The starting design is a 64-residue helical minibinder against a bacterial DUF1579 domain-containing protein.

Target sequence: MNDPRDLSGVWYGRYFAISWGVPENGFIAHLEEEGGVVTGTITEPDDTGTADIRRAFADGSRSGSALEFTKQYDPTGPLAHSVAYVGTVSDDGTEVTGEWRFSGYHGSFVMNREIFRAEELDEEAAVDEDLVIELDEPQPDR

Starting binder: PTIEELKIRIRLLTRYLKRQLRHDPEKLAIIEEIQREAKRASTKEEHKMVLNEAFRFRKRWGPR

This is the structural model for those sequences.
């Protein structure tokens, strides 16, 4: 049985502070969901202007459209705290929107994934070819 | 993160950006240069720099 809101997959997100003027930060999340339990890893840039990359771990749950999880930064980097996230998964499972909170701060987030839909399709009928081409093209060192 | 994790994240982010900007050849050319930089990278620090470049590109030109 396929649940379109099952969060397993790769998500491309951004989060924002409630006070405008603070730059938003982007992230990539690899999430896995089983039995309503959501886990995963999150990668985001270090916003201090260095070449460093922040890693965090997601742990939470989903029930229907309601998602909640904690993002726990990997303490081997410059951040060691956790951030609470609460969001809503869209009907077609392609978007999550919601809020984050940490200490006395809060803001919003959005994350999206592409669910391949051959119908749209298929401009090239070669959507599978695009995936093959990507494997063919970039096999960077494993 | 490991070099392997960084490589995967660069590939995923640049693929996503190419699809989002597929109708903009000028931006596609920039993303393709980022992909070439990733192929040339060898150290962890080099891969971090390429991934950060992709994130900065997304912040500036990516979908909102």
């Amino acid at each position: 049985m396929n649940d379109p809101r099952d969060l397993s997959g790769v998500w491309y997100g951004r989060y924002f502070a409630i006070s405008w003027g603070v730059p938003e930060n982007g992230f990539i999340a690899h999430l896995e969901e089983e039995g309503g339990v959501v886990t995963g890893t999150i990668t985001e840039p270090d916003d201090t202007g260095t070449a460093d990359i922040r890693r965090a771990f997601a742990d939470g749950s989903r029930s229907g459209s309601a998602l909640e999880f904690t993002k726990q930064y990997d303490p081997t980097g410059p951040l060691a705290h956790s951030v609470a996230y609460v969001g809503t998964v869209s009907d077609d499972g392609t978007e999550v929107t919601g809020e984050w909170r940490f200490s006395g701060y809060h803001g919003s987030f959005v994350m999206n994934r592409e669910i391949f839909r051959a119908e749209e399709l298929d401009e090239e009928a070669a959507v599978d070819e695009d995936l093959v081409i990507e494997l063919d093209e970039p096999q960077p060192d494993r | 993160p490991t070099i392997e994790e960084l490589k995967i994240r660069i590939r995923l982010l640049t693929r996503y950006l190419k699809r989002q900007l597929r109708h903009d050849p000028e931006k596609l050319a920039i993303i393709e240069e980022i992909q070439r930089e990733a192929k040339r990278a060898s150290t962890k620090e080099e891969h971090k720099m390429v991934l950060n470049e992709a994130f900065r590109f997304r912040k500036r030109w990516g979908p909102r």

Helices 1 and 3 lie across the target's strands and adjoining loops. Helix 1 covers target V10, Y12 and I28, with salt bridges to target R55 and E114 near its ends. On helix 3, F55 nestles among target G26, F27, I28, E44 and P45. All structures and binding effects here, however plausible, are computed predictions rather than measurements. Each mutant is made from, and compared with, the baseline, meaning the best design so far.

## Mutant 1: Q35->R

Binder Q35, on helix 2, has no lasting contact with the target. Owing to Q35->R, the complex is predicted to weaken greatly. The mutant cannot be placed reliably on the target, and the contacts do not explain why.

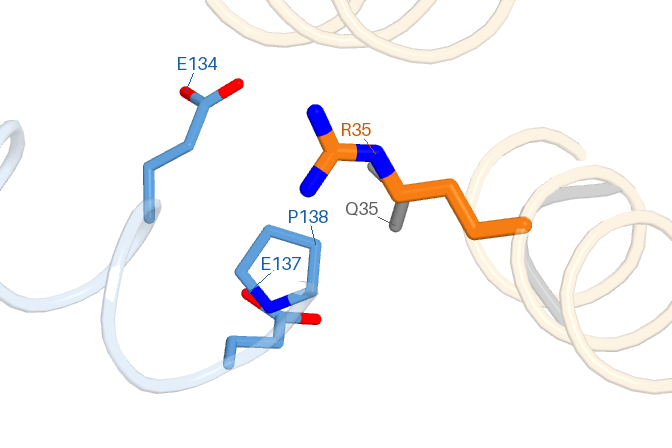
Q35->R overlaid on the baseline pose near target E134, E137 and P138, with the old side chain gray, the new one orange and target residues blue. Here and below, any dashes link polar atoms that lie close in one sampled model; a bond that most other predictions lack is treated as absent in the text.

## Mutant 2: Y16->V

Binder Y16, on helix 1, rests against target Y12. With Y16->V, the binder is expected to bind far less readily. No dependable binding arrangement emerges. Valine is probably too short to replace the ring, and its beta-branched shape suits helices poorly.

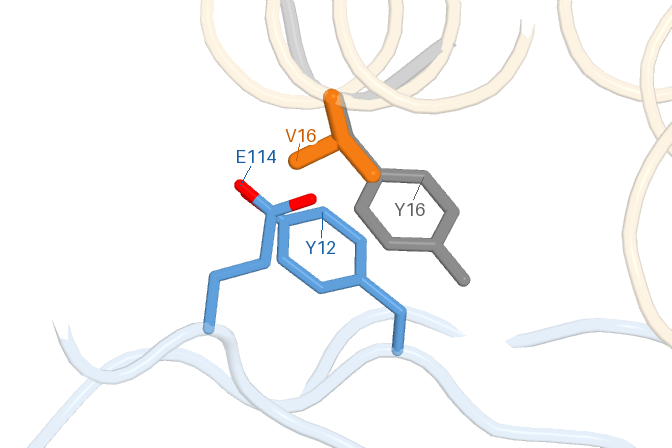
Y16->V overlaid on the baseline pose, beside target Y12 and E114.

## Mutant 3: K59->L

Binder K59, on helix 3, hydrogen-bonds to the backbone of target E24. Under K59->L, predicted binding is far better, and this mutant becomes the baseline.

Leucine lies against target R14, E24 and N25, and both it and binder G62 gain backbone hydrogen bonds to R14. Binder M49 also meets target A51. A compact nonpolar side chain seems to seat this end of the helix more snugly than a flexible polar one.

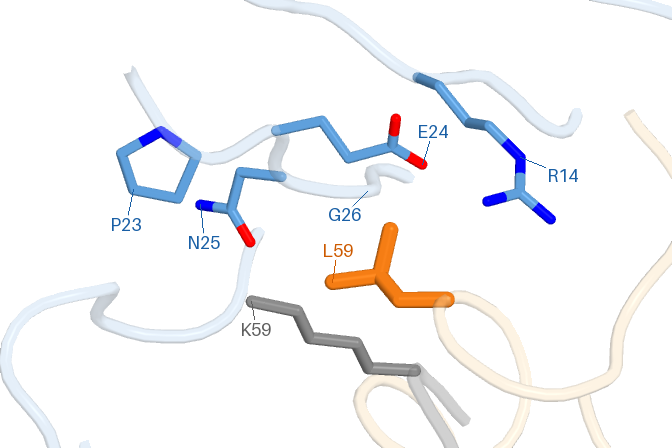
K59->L among target R14, E24 and N25.

## Mutant 4: E5->R

Binder E5, early in helix 1, forms a salt bridge with target R55. Once E5->R is made, the modelled interaction is undermined, so E5 stays. The binder shifts, and its L6 leaves target I53. Repulsion between the new arginine and target R55 is the likely cause.

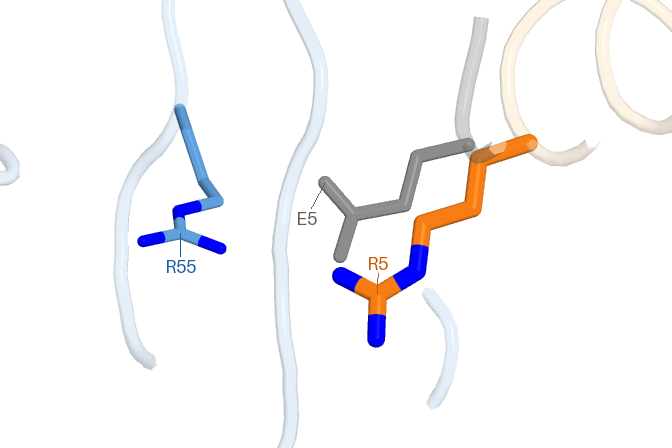
E5->R beside target R55.

## Mutant 5: P1->D

The substitution P1->D alters the binder's first residue, which in the baseline only grazes target I53 and R55. The predicted outcome is essentially no change, and P1 is kept.

Aspartate is just as peripheral, but the binder shifts and loses contacts, including its E5 salt bridge. That bridge may therefore matter less than avoiding a like charge there.

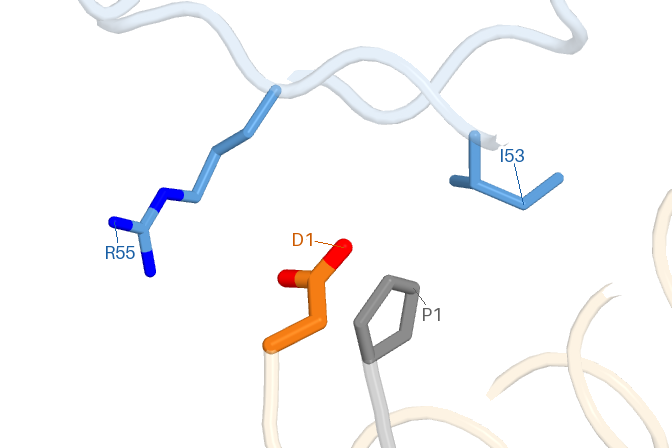
P1->D near target I53 and R55.

## Mutant 6: R58->P

Binder R58, on helix 3, lies along target Y12 and G13, hydrogen-bonds to their backbones, and makes a backbone hydrogen bond with target R14. The R58->P mutant is computed to associate far less readily than the baseline.

Proline holds none of these contacts, and binder G62 also loses its bond to R14. Lacking an amide hydrogen, proline probably distorts the helix as well.

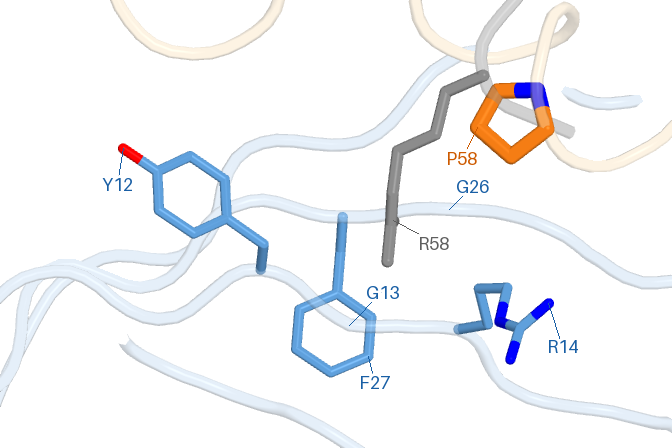
R58->P beside target Y12, G13 and R14.

## Mutant 7: N52->S

Binder N52, on helix 3, touches target A51 and hydrogen-bonds to the backbones of target T50 and D52. After N52->S, the modelled complex holds about as before, and the baseline stands. Serine keeps only the A51 contact, suggesting that those hydrogen bonds are dispensable.

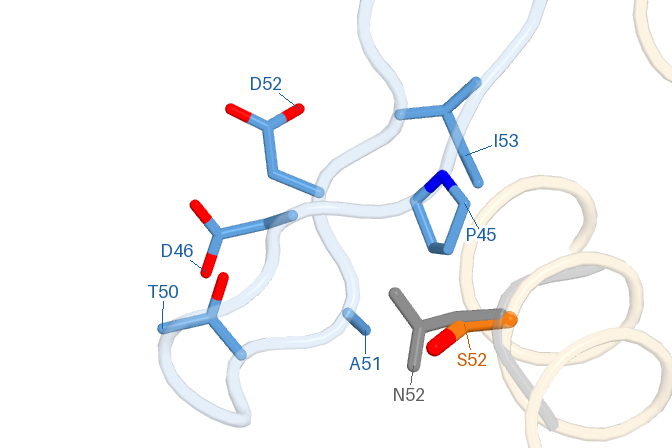
N52->S against target T50, A51 and D52.

## Mutant 8: N52->L

N52->L replaces the same binder asparagine, beside the target's T50 to D52 loop. The binder is now predicted to bind much less readily, and no reliable placement is found. Since serine is tolerated, the likely problem is nonpolar bulk pressed against polar backbone.

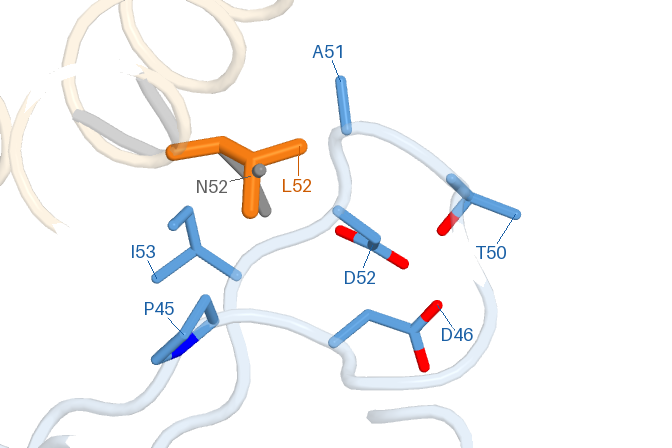
N52->L overlaid on the baseline pose at target T50, A51 and D52.

## Mutant 9: L59->Q

Binder L59 sits against target R14, E24 and N25. Under L59->Q, computed binding is far worse, so leucine stays. Glutamine trades that packing for a hydrogen bond to the E24 backbone, just as lysine had, and binder R58 loses its backbone bond to target R14. Packing appears to be worth more here than a polar tip.

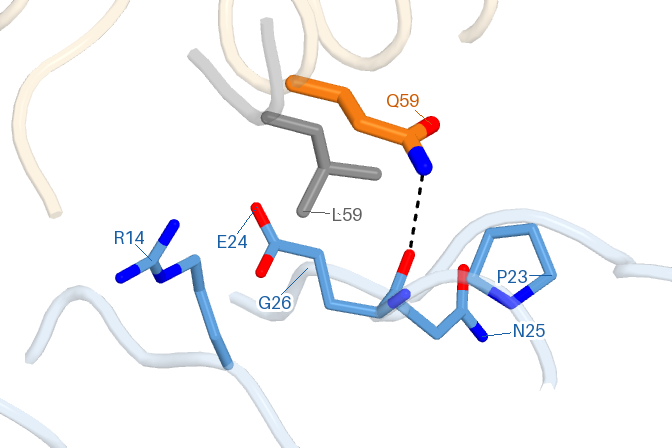
L59->Q among target R14, E24 and N25.

## Mutant 10: R15->M

Binder R15, on helix 1, leans on target V127. Once R15->M is made, the predicted interaction weakens, and R15 is retained.

Methionine meets target F116, E120, L121 and E124, and binder R11 and R19 gain contacts too, so the contacts do not explain the decline. Positive charge may simply suit this acidic stretch of the target.

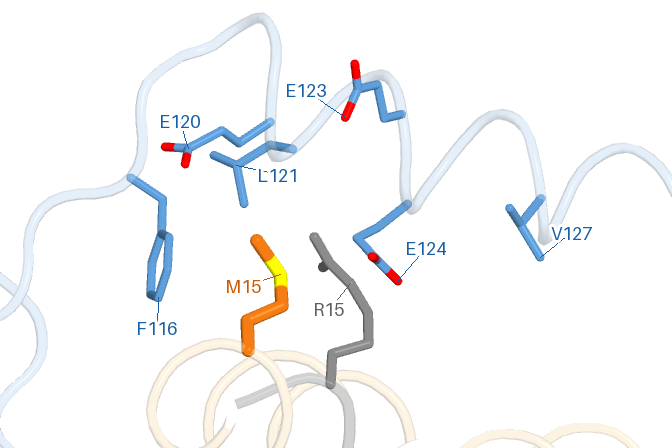
R15->M near target F116, E120, L121, E124 and V127.

## Mutant 11: R58->Y

R58->Y replaces the binder arginine that follows target Y12 and G13, with its charge close to target R14. The predicted outcome is an improvement, and Y58 joins L59 in the baseline.

Tyrosine spreads over target Y12, G13, R14 and G26 while keeping the hydrogen bonds to G13 and R14. It plausibly helps by laying a flat ring on the strand and removing the repulsion between arginines.

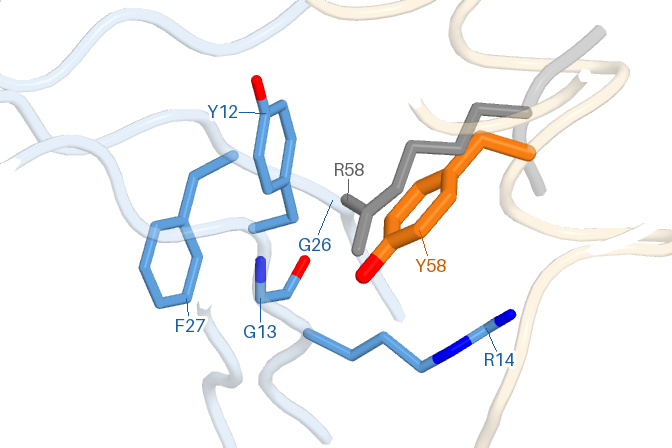
R58->Y against target Y12, G13, R14 and G26.

## Mutant 12: R19->H

Binder R19, late in helix 1, forms a salt bridge with target E114 and touches target F116. Following R19->H, the complex is expected to be about as stable, and R19 remains. Histidine still contacts E114 and hydrogen-bonds to it, which may make up for the lost bridge.

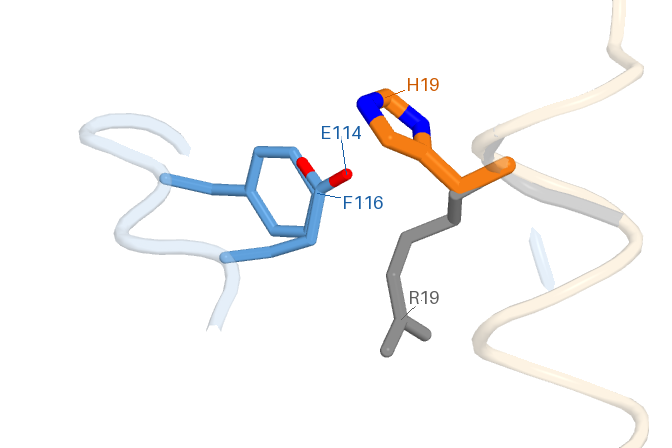
R19->H near target E114 and F116, with the baseline overlaid on the new pose.

## Mutant 13: I8->V

Binder I8, on helix 1, only brushes target E123. Carrying I8->V, the binder is predicted to bind much as before, and the substitution is not kept. Valine makes no persistent contact, so there was probably little to lose at this edge.

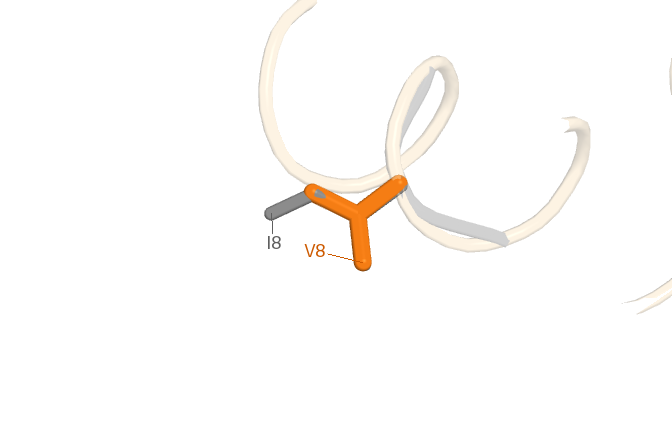
I8->V with the baseline overlaid on the new pose and no target residue close enough to draw.

## Mutant 14: Y16->R

In the current baseline, binder Y16 contacts both target Y12 and E114. Under Y16->R, modelled binding is worse.

Arginine still reaches Y12 and adds a salt bridge to E114, but binder Q20 loses its hydrogen bond to E114, and binder L12 its backbone bond to Y12. The new charge pair apparently cannot replace the ring's fit among its neighbours.

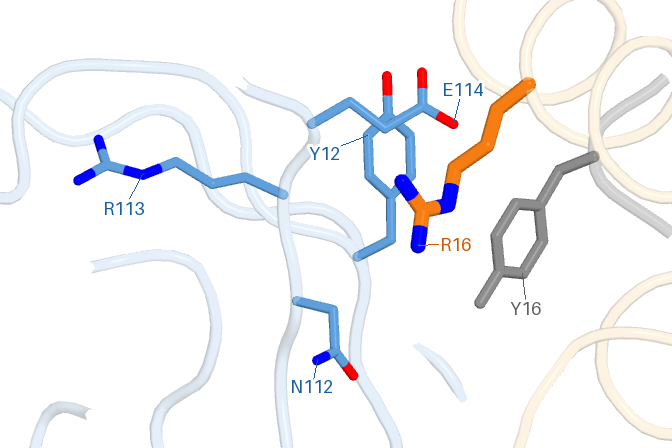
Y16->R beside target Y12, N112 and E114.

## Mutant 15: R9->D

Binder R9, on helix 1, lies across target I28 and T43 and hydrogen-bonds to T43. Once R9->D is made, the predicted interaction is roughly preserved, leaving the baseline unchanged. Aspartate touches I28 and hydrogen-bonds to target H30 and T43, so the site seems to accept either charge.

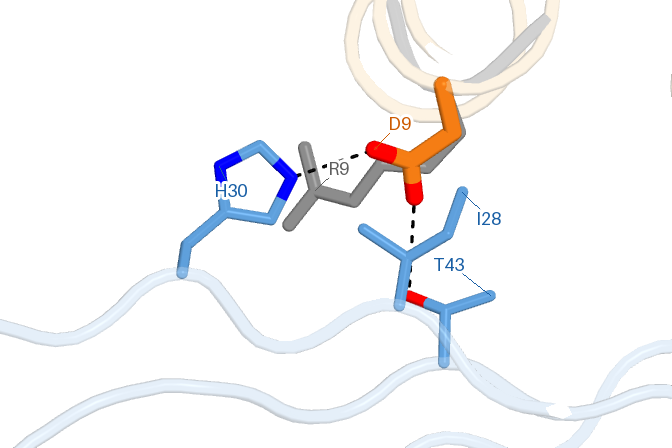
R9->D near target I28, H30 and T43, with the baseline overlaid on the new pose.

## Mutant 16: L59->H

L59->H replaces the binder leucine that now covers target E24, N25 and G26. The computed outcome is a decline, and L59 is kept.

Histidine touches and hydrogen-bonds to E24 alone, and binder positions 58 and 59 both lose their backbone bonds to target R14. As with lysine and glutamine, a polar side chain seems to engage E24 at the expense of a broader fit.

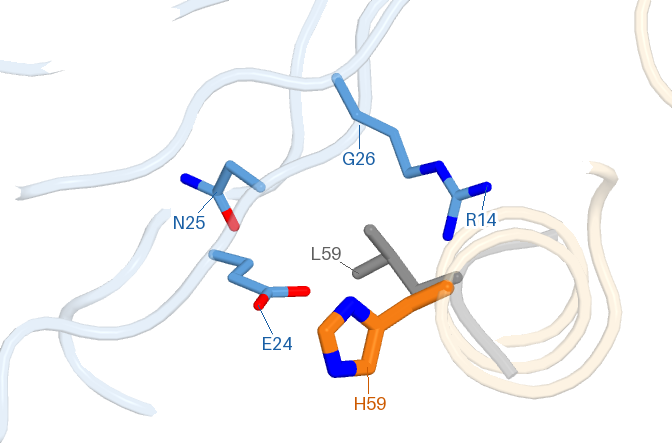
L59->H among target R14, E24, N25 and G26.

## Mutant 17: R9->Y

R9->Y puts a ring where the binder's arginine meets target I28 and T43. This mutant is predicted to associate about as readily as the baseline and is not carried forward. Tyrosine touches both residues without the T43 hydrogen bond, suggesting that covering this patch is enough.

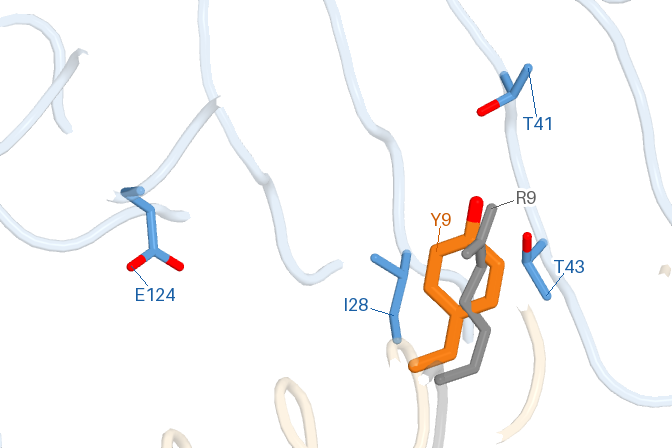
R9->Y over target I28, T41 and T43.

## Mutant 18: I8->L

Binder I8 scarcely reaches target E123. With I8->L, the modelled complex stays about as strong, so I8 remains. Leucine, like valine, finds no stable partner. Binder R15 and R19 gain salt bridges to target D128 and E124 respectively, but such pairs may add little if exposed to water.

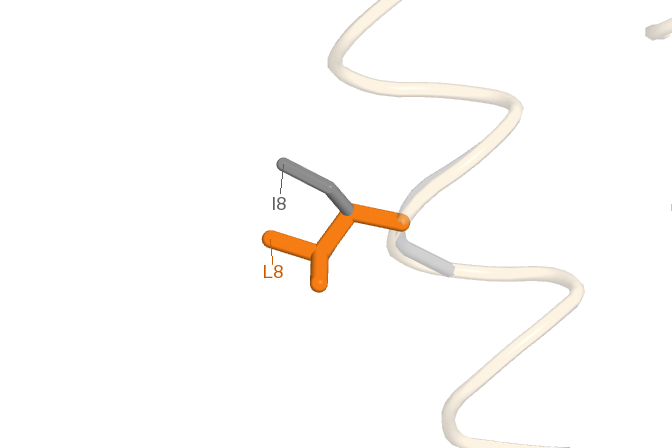
I8->L with the baseline overlaid on the new pose and no target residue within drawing range.

## Mutant 19: Y16->I

Y16->I removes the binder ring lying against target Y12 and E114. The binder is now expected to bind far less readily.

Isoleucine still touches target Y12, but binder L12 and L13 lose their hold on it. Both beta-branched replacements fare very poorly and the longer arginine less so, which suggests that reach, ring shape and helix compatibility all matter.

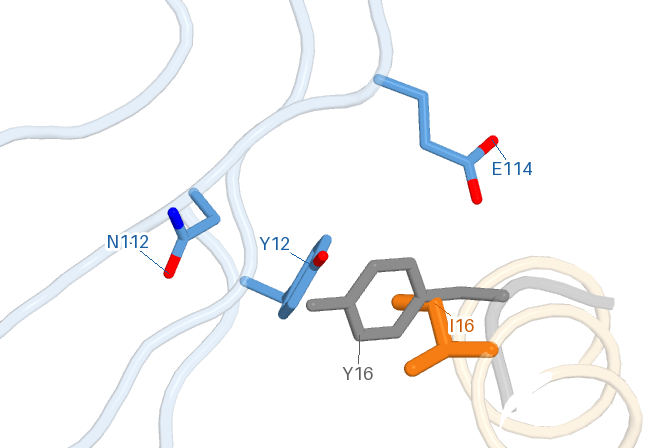
Y16->I beside target Y12, N112 and E114.

## The final design

The best design carries K59->L/R58->Y. It is predicted to bind far better than the start, with a confidently modelled interface.

Final binder: PTIEELKIRIRLLTRYLKRQLRHDPEKLAIIEEIQREAKRASTKEEHKMVLNEAFRFYLRWGPR

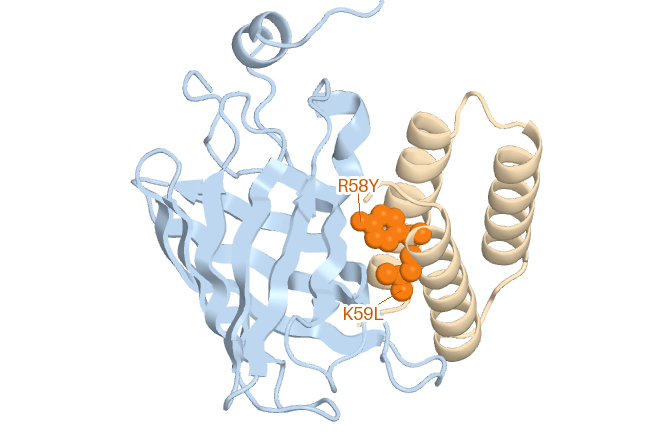
The whole final complex, with the target pale blue, the binder pale orange and the K59->L/R58->Y side chains as orange spheres.

## What this target wants

The predictions favor aromatic and nonpolar side chains over target Y12 to R14 and E24 to G26. On the binder, that means tyrosine at 16 and 58 and leucine at 59, supported by backbone hydrogen bonds to target R14. Binder F55 and L12 also sit centrally, though neither is varied here.

Around that core, the predictions favor a small polar residue at binder position 52, arginine over methionine at 15, and glutamate over arginine at 5. Positions 1, 8, 9 and 19 tolerate the substitutions tried.

The binder changes to avoid are beta-branched residues or arginine at 16, proline at 58, polar side chains at 59, nonpolar bulk at 52, positive charge facing target R55 and, for reasons the contacts leave open, arginine at 35.